A binder for this site on a nitroreductase family deazaflavin-dependent oxidoreductase from Chloroflexota faces a mixed chemical surface. Aromatic and aliphatic side chains, which favor burial, lie among acidic and basic groups that need water or a polar partner. The starting design is a helical minibinder of 65 residues. All structures and binding effects described here are computed, and none is measured.

Target sequence: MRPMSASDELFLYLTTTGRKSGAPHQIEIWFVQHGACYYVVAERREQADWVKNILHTPRVRFSVGIRADQTSALPLTEAQARPLPADDPLAVTICALMDAKYDWSDGLIVELRPLEG

Starting binder sequence: SREEYRRALRRALREGASEAEREIFRERFLEIVAFAARVGLAALSEDDRAFSRLYRRFLESQDQQ

Co-folded model of the target and the binder:
């Protein structure tokens, strides 16, 4: 059975749309859940390819805890990705959650807001 | 050994890793996280903290391949 809480999982699998190719690109990445949203952090900030993809095409898909290659039966969650502004008070909260979960939070915070299905 | 894990992970950052090696790194990270959840992050050794930071860099580098 699926985990009762997404916060118990260590990995999120984010699918972005390649900004040049249009092809899907999936990464495995650390994450935290806060409220209705999920947050991921790019150490290389805007230089990360997946961040560049999101800036071009903010609509993304993700799953928590289960790689797509291990089970295709679970639907991917559609979401809107948004980098948090540097001065957003939410960033302090997300850094604290990342530090508590992974002892690390240094990078660009990207919010993944699930779309209504 | 702790140093062997970090050395292998640094090599993997430069050269990539087999599926078996990726699973070994993942299992080691999961052990570190389980220990921290039980005992607290403050109890992590510097070796475990260093491995965890290298592993995060390893994960991010994989999205560029």
């Amino acid at each position: 059975m699926r985990p009762m809480s997404a916060s118990d999982e260590l990995f999120l699998y984010l699918t972005t749309t390649g900004r040049k190719s249009g092809a899907p690109h999936q990464i495995e990445i650390w994450f935290v859940q806060h409220g209705a949203c999920y947050y991921v952090v790019a150490e290389r900030r805007e230089q990360a390819d997946w961040v560049k993809n999101i800036l071009h095409t903010p609509r993304v898909r993700f799953s928590v805890g289960i790689r797509a290659d291990q089970t295709s039966a679970l639907p991917l969650t559609e979401a809107q990705a948004r980098p948090l502004p540097a001065d957003d008070p939410l960033a302090v909260t997300i850094c604290a959650l990342m530090d508590a979960k992974y002892d690390w939070s240094d990078g660009l915070i990207v919010e993944l807001r699930p779309l209504e299905g | 050994s702790r140093e062997e894990y970090r050395r292998a992970l640094r090599r993997a950052l430069r050269e990539g890793a087999s599926e078996a090696e990726r699973e070994i790194f993942r299992e080691r990270f999961l052990e570190i996280v389980a220990f921290a959840a039980r005992v607290g992050l403050a109890a992590l050794s510097e070796d475990d903290r260093a491995f965890s930071r290298l592993y995060r860099r390893f994960l991010e580098s994989q999205d560029q391949q």

In the starting model, the binder's second and third helices meet a hydrophobic patch formed by the target's Leu10, Phe11, Trp30 and Tyr102, while binder arginines pair with the target's Glu28, Glu43 and Asp103. Every mutation is in the binder, and each variant is compared with the baseline, the best design up to that point.

The first variant changes valine 39 to asparagine, leucine 41 to proline and arginine 56 to histidine. Val39 has no stable target contact, Leu41 touches the target's Ala100, and Arg56 lies against its Trp30 and Trp104 and forms a salt bridge with Glu43. Relative to the baseline, these mutations make a poorer predicted binder. No reliable complex emerges, and their effects cannot be separated.

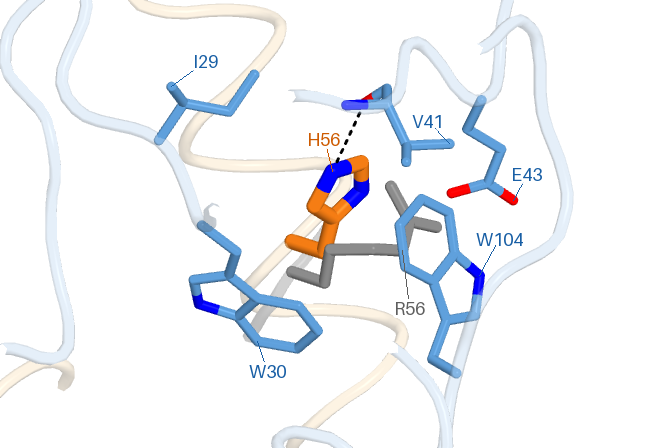
Arginine 56 to histidine near target Trp30, Glu43 and Trp104, with the old side chain gray, the new one orange and target residues blue. In every panel, a dashed line is a polar contact in that particular model; the text goes by what most predictions agree on, which may be fewer bonds.

Arginine 56 to histidine is next made alone, replacing the same tryptophan contacts and salt bridge. After this mutation, the predicted affinity is lower, and the binder's placement is again uncertain. Histidine is shorter and mostly neutral, so losing the charge pair with the target's Glu43 may be costly in this setting.

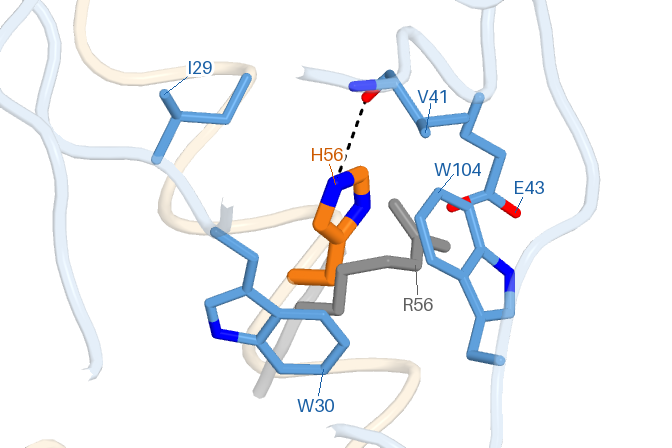
Arginine 56 to histidine, with target Ile29, Trp30, Val41, Glu43 and Trp104.

Another variant combines valine 33 to phenylalanine, serine 52 to phenylalanine and glutamate 60 to lysine. Val33 contacts the target's Leu10, Ser52 grazes Trp30, and Glu60 hydrogen-bonds to the backbone of Glu43 and Arg44, despite the nearby negative charge of Glu43. Per the model, the combination probably lowers affinity sharply. No dependable binding mode is found. The rings may crowd the interface, or lysine may fail to replace the carboxylate's hydrogen bonds.

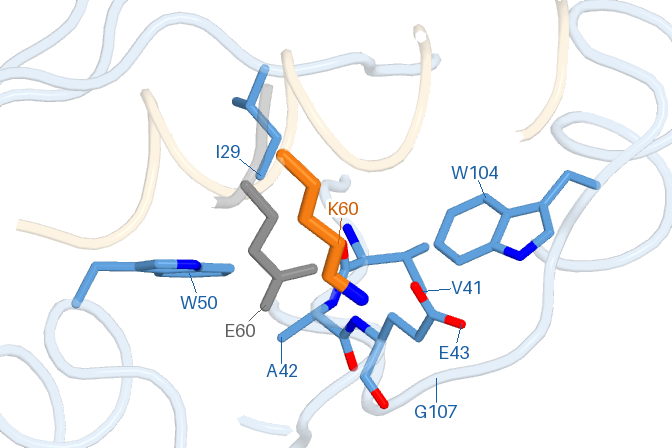
Glutamate 60 to lysine, overlaid on the earlier design's pose, with target Ala42, Glu43, Trp50 and Trp104.

Leucine 41 to tyrosine and glutamine 65 to leucine are then combined with arginine 56 to histidine. Leu41 touches only the target's Ala100, Gln65 has no lasting contact, and Arg56 bridges to Glu43 beside the tryptophans. Here the mutations raise predicted binding, and all three enter the baseline. Tyr41 lies along the target's Lys101, Tyr102 and Asp103 and hydrogen-bonds to the Lys101 backbone. His56 keeps the tryptophan contacts and hydrogen-bonds to Glu43, while Leu65 finds no stable partner in this model. Since histidine alone is unfavorable, the gain presumably depends on one or both accompanying mutations, with tyrosine's new contacts a plausible source.

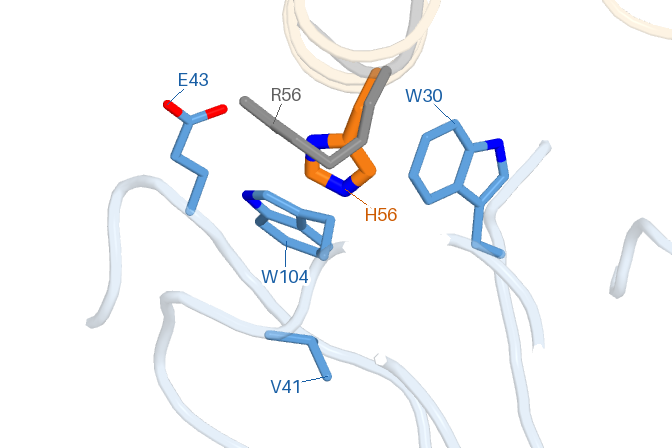
Arginine 56 to histidine, with target Trp30, Val41, Glu43 and Trp104.

Valine 33 to methionine alters a second-helix residue that contacts the target's Leu10. Predicted binding strength for this variant seems higher than for the baseline, and the mutation is kept. Met33 retains Leu10 and also reaches Tyr102, suggesting that a longer, flexible nonpolar chain covers more of the hydrophobic patch.

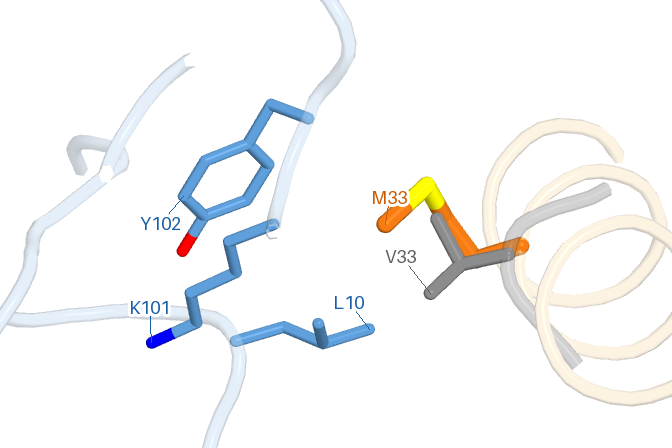
Valine 33 to methionine, with target Leu10, Lys101 and Tyr102.

Phenylalanine 29 to histidine changes a ring that sits among the target's Phe11, Trp30 and Tyr102. Relative to the baseline, it makes a much poorer predicted binder, whose position cannot be modelled reliably. Burying polar ring atoms in this aromatic cluster is probably unfavorable.

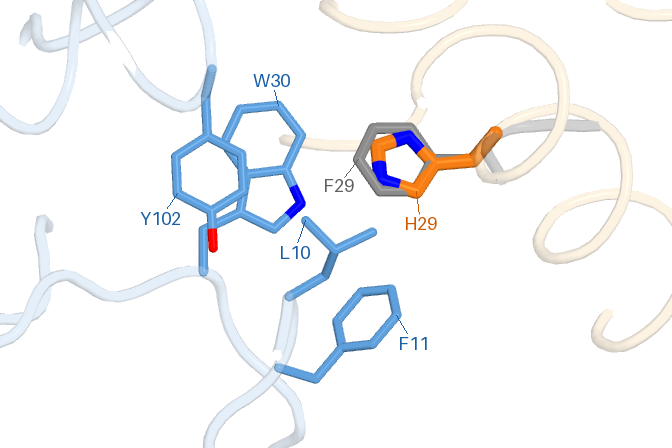
Phenylalanine 29 to histidine, overlaid on the earlier design's pose, with target Leu10, Phe11, Trp30 and Tyr102.

Arginine 26 to alanine shortens a side chain that rests on the target's Phe11 and forms a salt bridge with Glu28. After this mutation, the computed affinity is far lower, and no trustworthy complex results. Alanine offers neither the reach nor the charge, and either loss could matter.

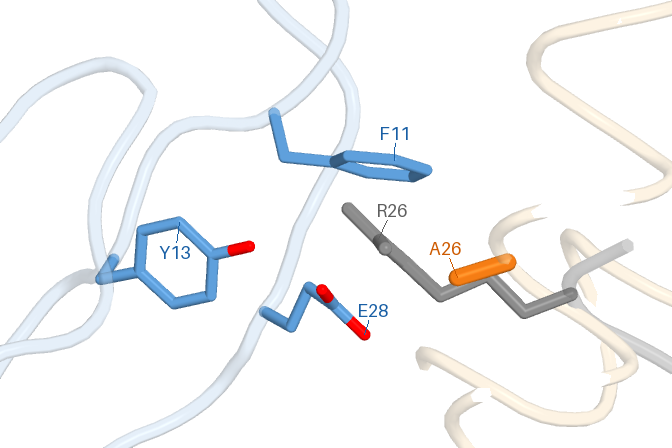
Arginine 26 to alanine, with target Phe11, Tyr13 and Glu28.

Histidine 56 to phenylalanine replaces a third-helix residue that, in the current baseline, contacts the target's Ile29, Trp30 and Trp104 and hydrogen-bonds to the Val41 backbone. Per the model, it probably lowers affinity greatly. The binder shifts, Phe56 retains only Trp30, and the binder's Glu60 loses a hydrogen bond to the target's Trp50. A larger ring with no hydrogen-bonding group appears to fit this partly polar pocket badly.

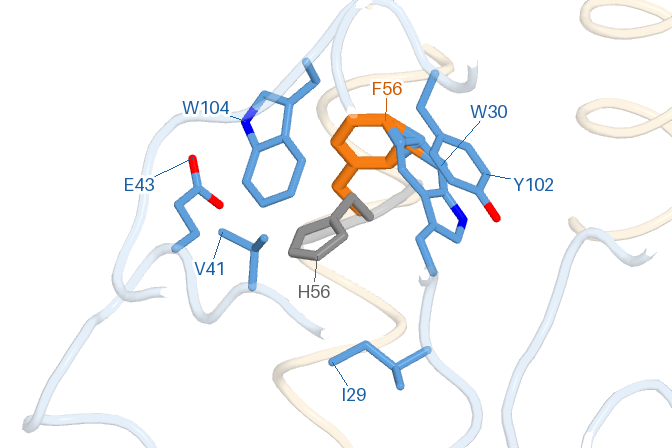
Histidine 56 to phenylalanine, with target Ile29, Trp30, Val41 and Trp104.

Serine 52 to alanine removes the hydroxyl from a residue at the fringe of the target's Trp30. Here the mutation lowers predicted binding steeply. Ala52 makes the same marginal contact, while the binder's His56 loses the target's Ile29 and its Arg57 gains contact with Glu43. These small changes do not explain so large an effect.

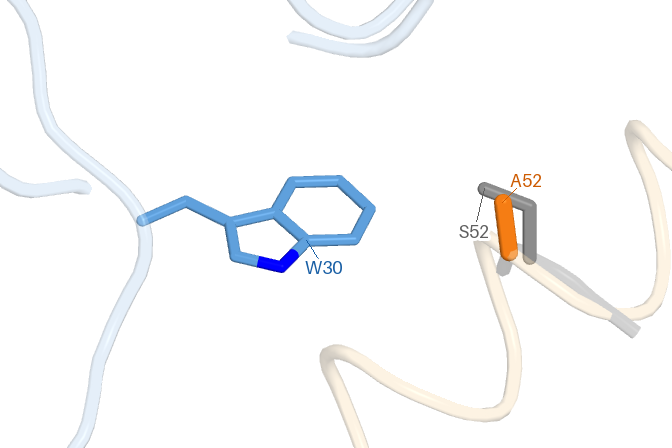
Serine 52 to alanine, with target Trp30.

Serine 52 to methionine lengthens the same residue, which only brushes the target's Trp30. Modelled binding strength for this variant seems higher than for the baseline, and Met52 is carried forward. It lies properly against Trp30, probably filling space that serine and alanine leave open. The binder's Phe29, Glu60 and Gln64 also gain contact with the target's Leu10, Trp50 and Gln26, respectively, although its Arg53 loses Asp103 and Trp104.

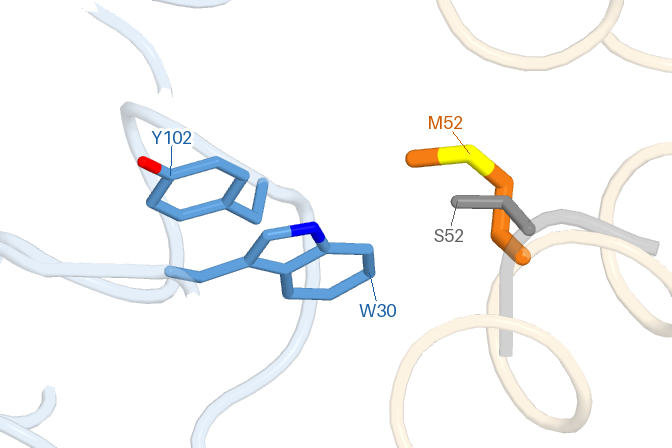
Serine 52 to methionine, with target Trp30 and Tyr102.

Phenylalanine 35 to leucine affects a second-helix residue with no persistent target contact. Relative to the baseline, it makes a roughly equivalent predicted binder and is not adopted. Leu35 also stays clear of the target, which probably explains the tolerance.

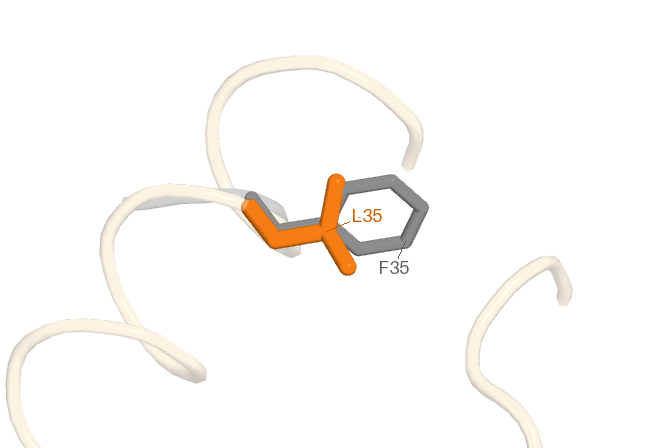
Phenylalanine 35 to leucine, with no target residue close enough to be drawn.

Tyrosine 55 to histidine changes a third-helix ring that touches the target's Phe11 and Trp30. After this mutation, the expected affinity is much lower. His55 keeps Phe11 but loses Trp30, and the binder's Phe29 loses Leu10. The smaller, more polar ring likely covers the patch less well.

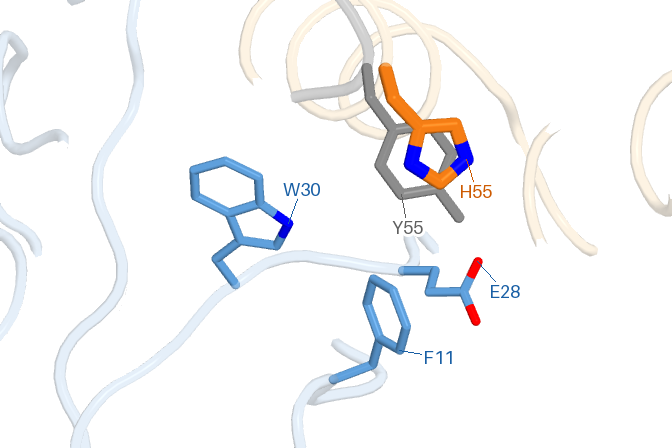
Tyrosine 55 to histidine, with target Phe11, Glu28 and Trp30.

Alanine 36 to tryptophan enlarges a second-helix residue that makes no regular contact with the target. Per the model, it probably reduces affinity by a wide margin. Trp36 touches the target from Ala100 through Asp103, but the binder's Tyr41 loses its hydrogen bond and its contacts with Lys101 and Tyr102. The indole apparently displaces a better-suited partner, so its new contacts bring no net benefit.

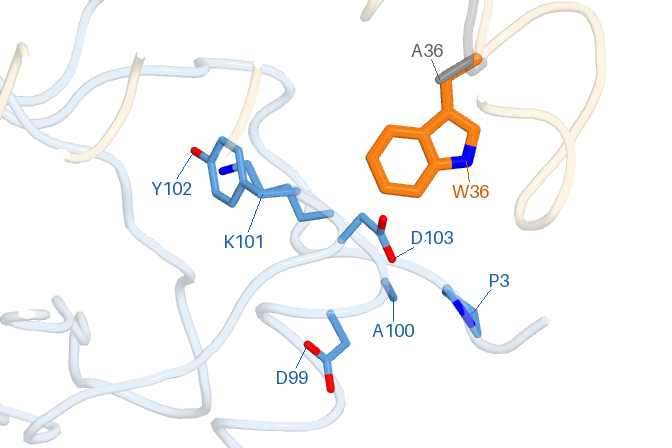
Alanine 36 to tryptophan, with target Ala100, Lys101, Tyr102 and Asp103.

Phenylalanine 29 to tyrosine adds a hydroxyl to the ring now surrounded by the target's Leu10, Phe11, Trp30 and Tyr102. Here the mutation lowers predicted binding severely, leaving the binder's placement unresolved. Together with the histidine result, this suggests a snug pocket that disfavors polar atoms.

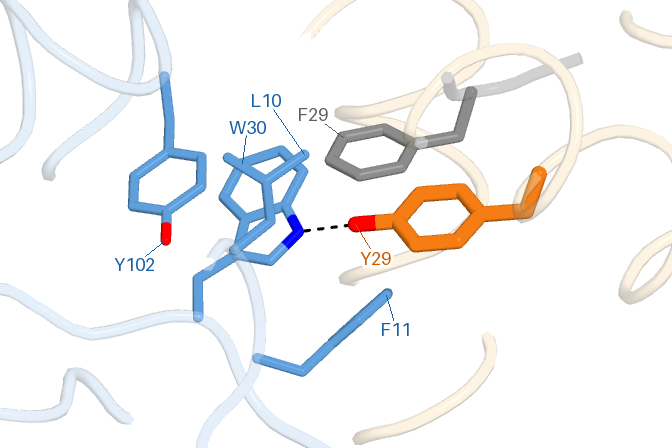
Phenylalanine 29 to tyrosine, with target Leu10, Phe11, Trp30 and Tyr102.

Histidine 56 to tyrosine revisits the residue that touches the target's Ile29, Trp30 and Trp104 and bonds to the Val41 backbone. Computed binding strength for this variant seems far lower than for the baseline. Tyr56 preserves all these interactions, so its contacts do not explain the result. However, the binder's Phe29 loses the target's Tyr102, and as with phenylalanine, the larger ring may disturb the overall fit.

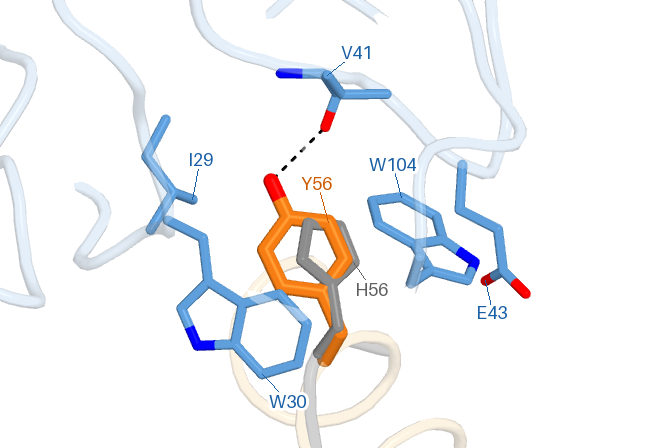
Histidine 56 to tyrosine, with target Ile29, Trp30, Val41 and Trp104.

The next variant combines tyrosine 41 to phenylalanine, histidine 56 to lysine and leucine 65 to glutamine. Tyr41 hydrogen-bonds to the target's Lys101 backbone, His56 occupies the pocket by Ile29 and Trp30, and Leu65 in this baseline lies against Pro24, His25 and Gln26. Relative to the baseline, the mutations make a poorer predicted binder. Phe41 keeps the ring contacts without the hydrogen bond, Lys56 loses Ile29, and Gln65 only skims His25, which the binder's Asp63 also releases. Any of these losses could contribute.

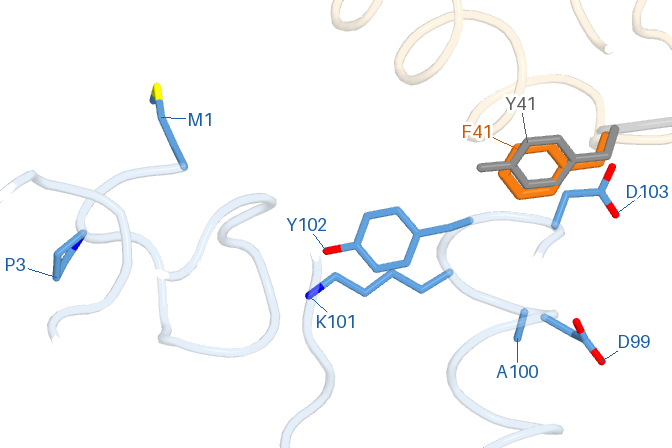
Tyrosine 41 to phenylalanine, with target Lys101, Tyr102 and Asp103.

Arginine 38 to leucine, tyrosine 41 to lysine and tyrosine 55 to phenylalanine are also made together. Arg38 has no stable target contact, Tyr41 runs along the target's Lys101 to Asp103, and Tyr55 touches Phe11 and Trp30. After these mutations, the predicted affinity is lower. Leu38 remains unengaged, Lys41 hydrogen-bonds to the backbone of Asp99 and Ala100 but leaves Lys101 and Tyr102, and Phe55 loses Trp30. Replacing either tyrosine could be responsible.

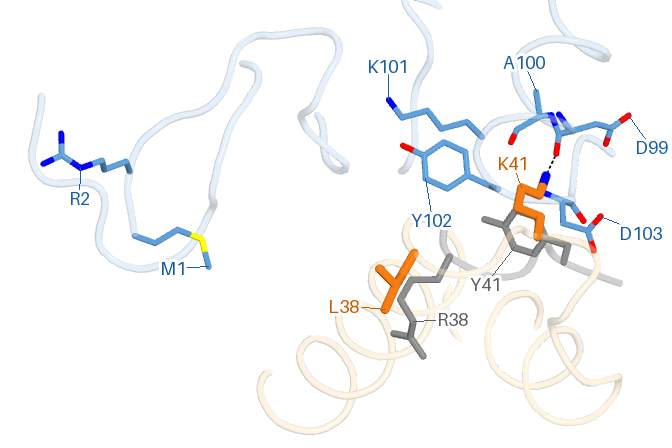
Tyrosine 41 to lysine and arginine 38 to leucine, with target Asp99, Ala100, Lys101, Tyr102 and Asp103.

Alanine 36 to valine modestly enlarges a residue that has no steady partner on the target. Per the model, it probably leaves affinity about the same, and the baseline stands. Val36 makes no lasting contact either and, unlike tryptophan, seems small enough to leave the binder's Tyr41 undisturbed.

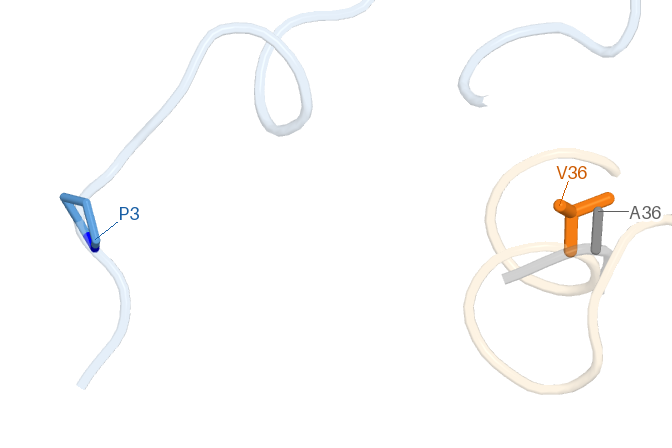
Alanine 36 to valine, with target Pro3.

The best design carries valine 33 to methionine, leucine 41 to tyrosine, serine 52 to methionine, arginine 56 to histidine and glutamine 65 to leucine. It is predicted to bind far better than the starting design, and its interface is modelled with confidence.

Final binder sequence: SREEYRRALRRALREGASEAEREIFRERFLEIMAFAARVGYAALSEDDRAFMRLYHRFLESQDQL

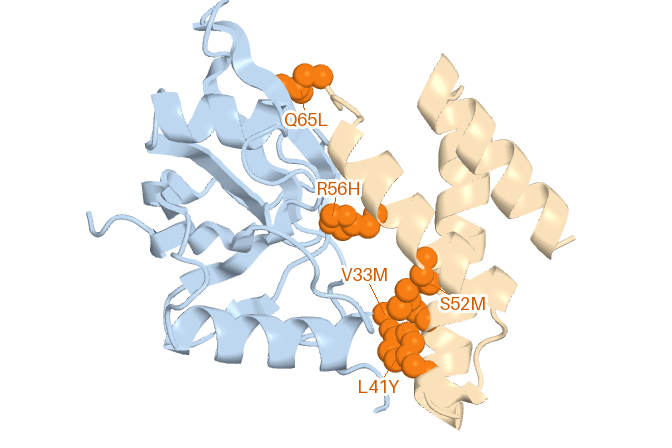
The whole final complex, with the target pale blue, the binder pale orange and side chains that differ from the start as orange spheres.

The predictions favor close coverage of the target's Leu10, Phe11, Trp30 and Tyr102. On the binder, this means phenylalanine at 29, tyrosine at 55 and flexible nonpolar methionines at 33 and 52. Beside this core, they favor arginine at 26 to pair with the target's Glu28, and a compact, hydrogen-bonding histidine at 56, although histidine is unfavorable when placed alone in the starting design. Tyrosine at 41, which bonds to the target's Lys101 backbone, glutamate at 60, which bonds to the backbone of Glu43 and Arg44, and leucine at 65, near His25, complete the favored interface, but none is tested in isolation.

The predictions argue against polar rings at binder position 29, alanine at 26 or 52, histidine at 55, six-membered rings at 56, and a side chain at 36 bulky enough to compete with Tyr41. Conservative substitutions at 35 and 36, which make no steady contact with the target, are expected to change little.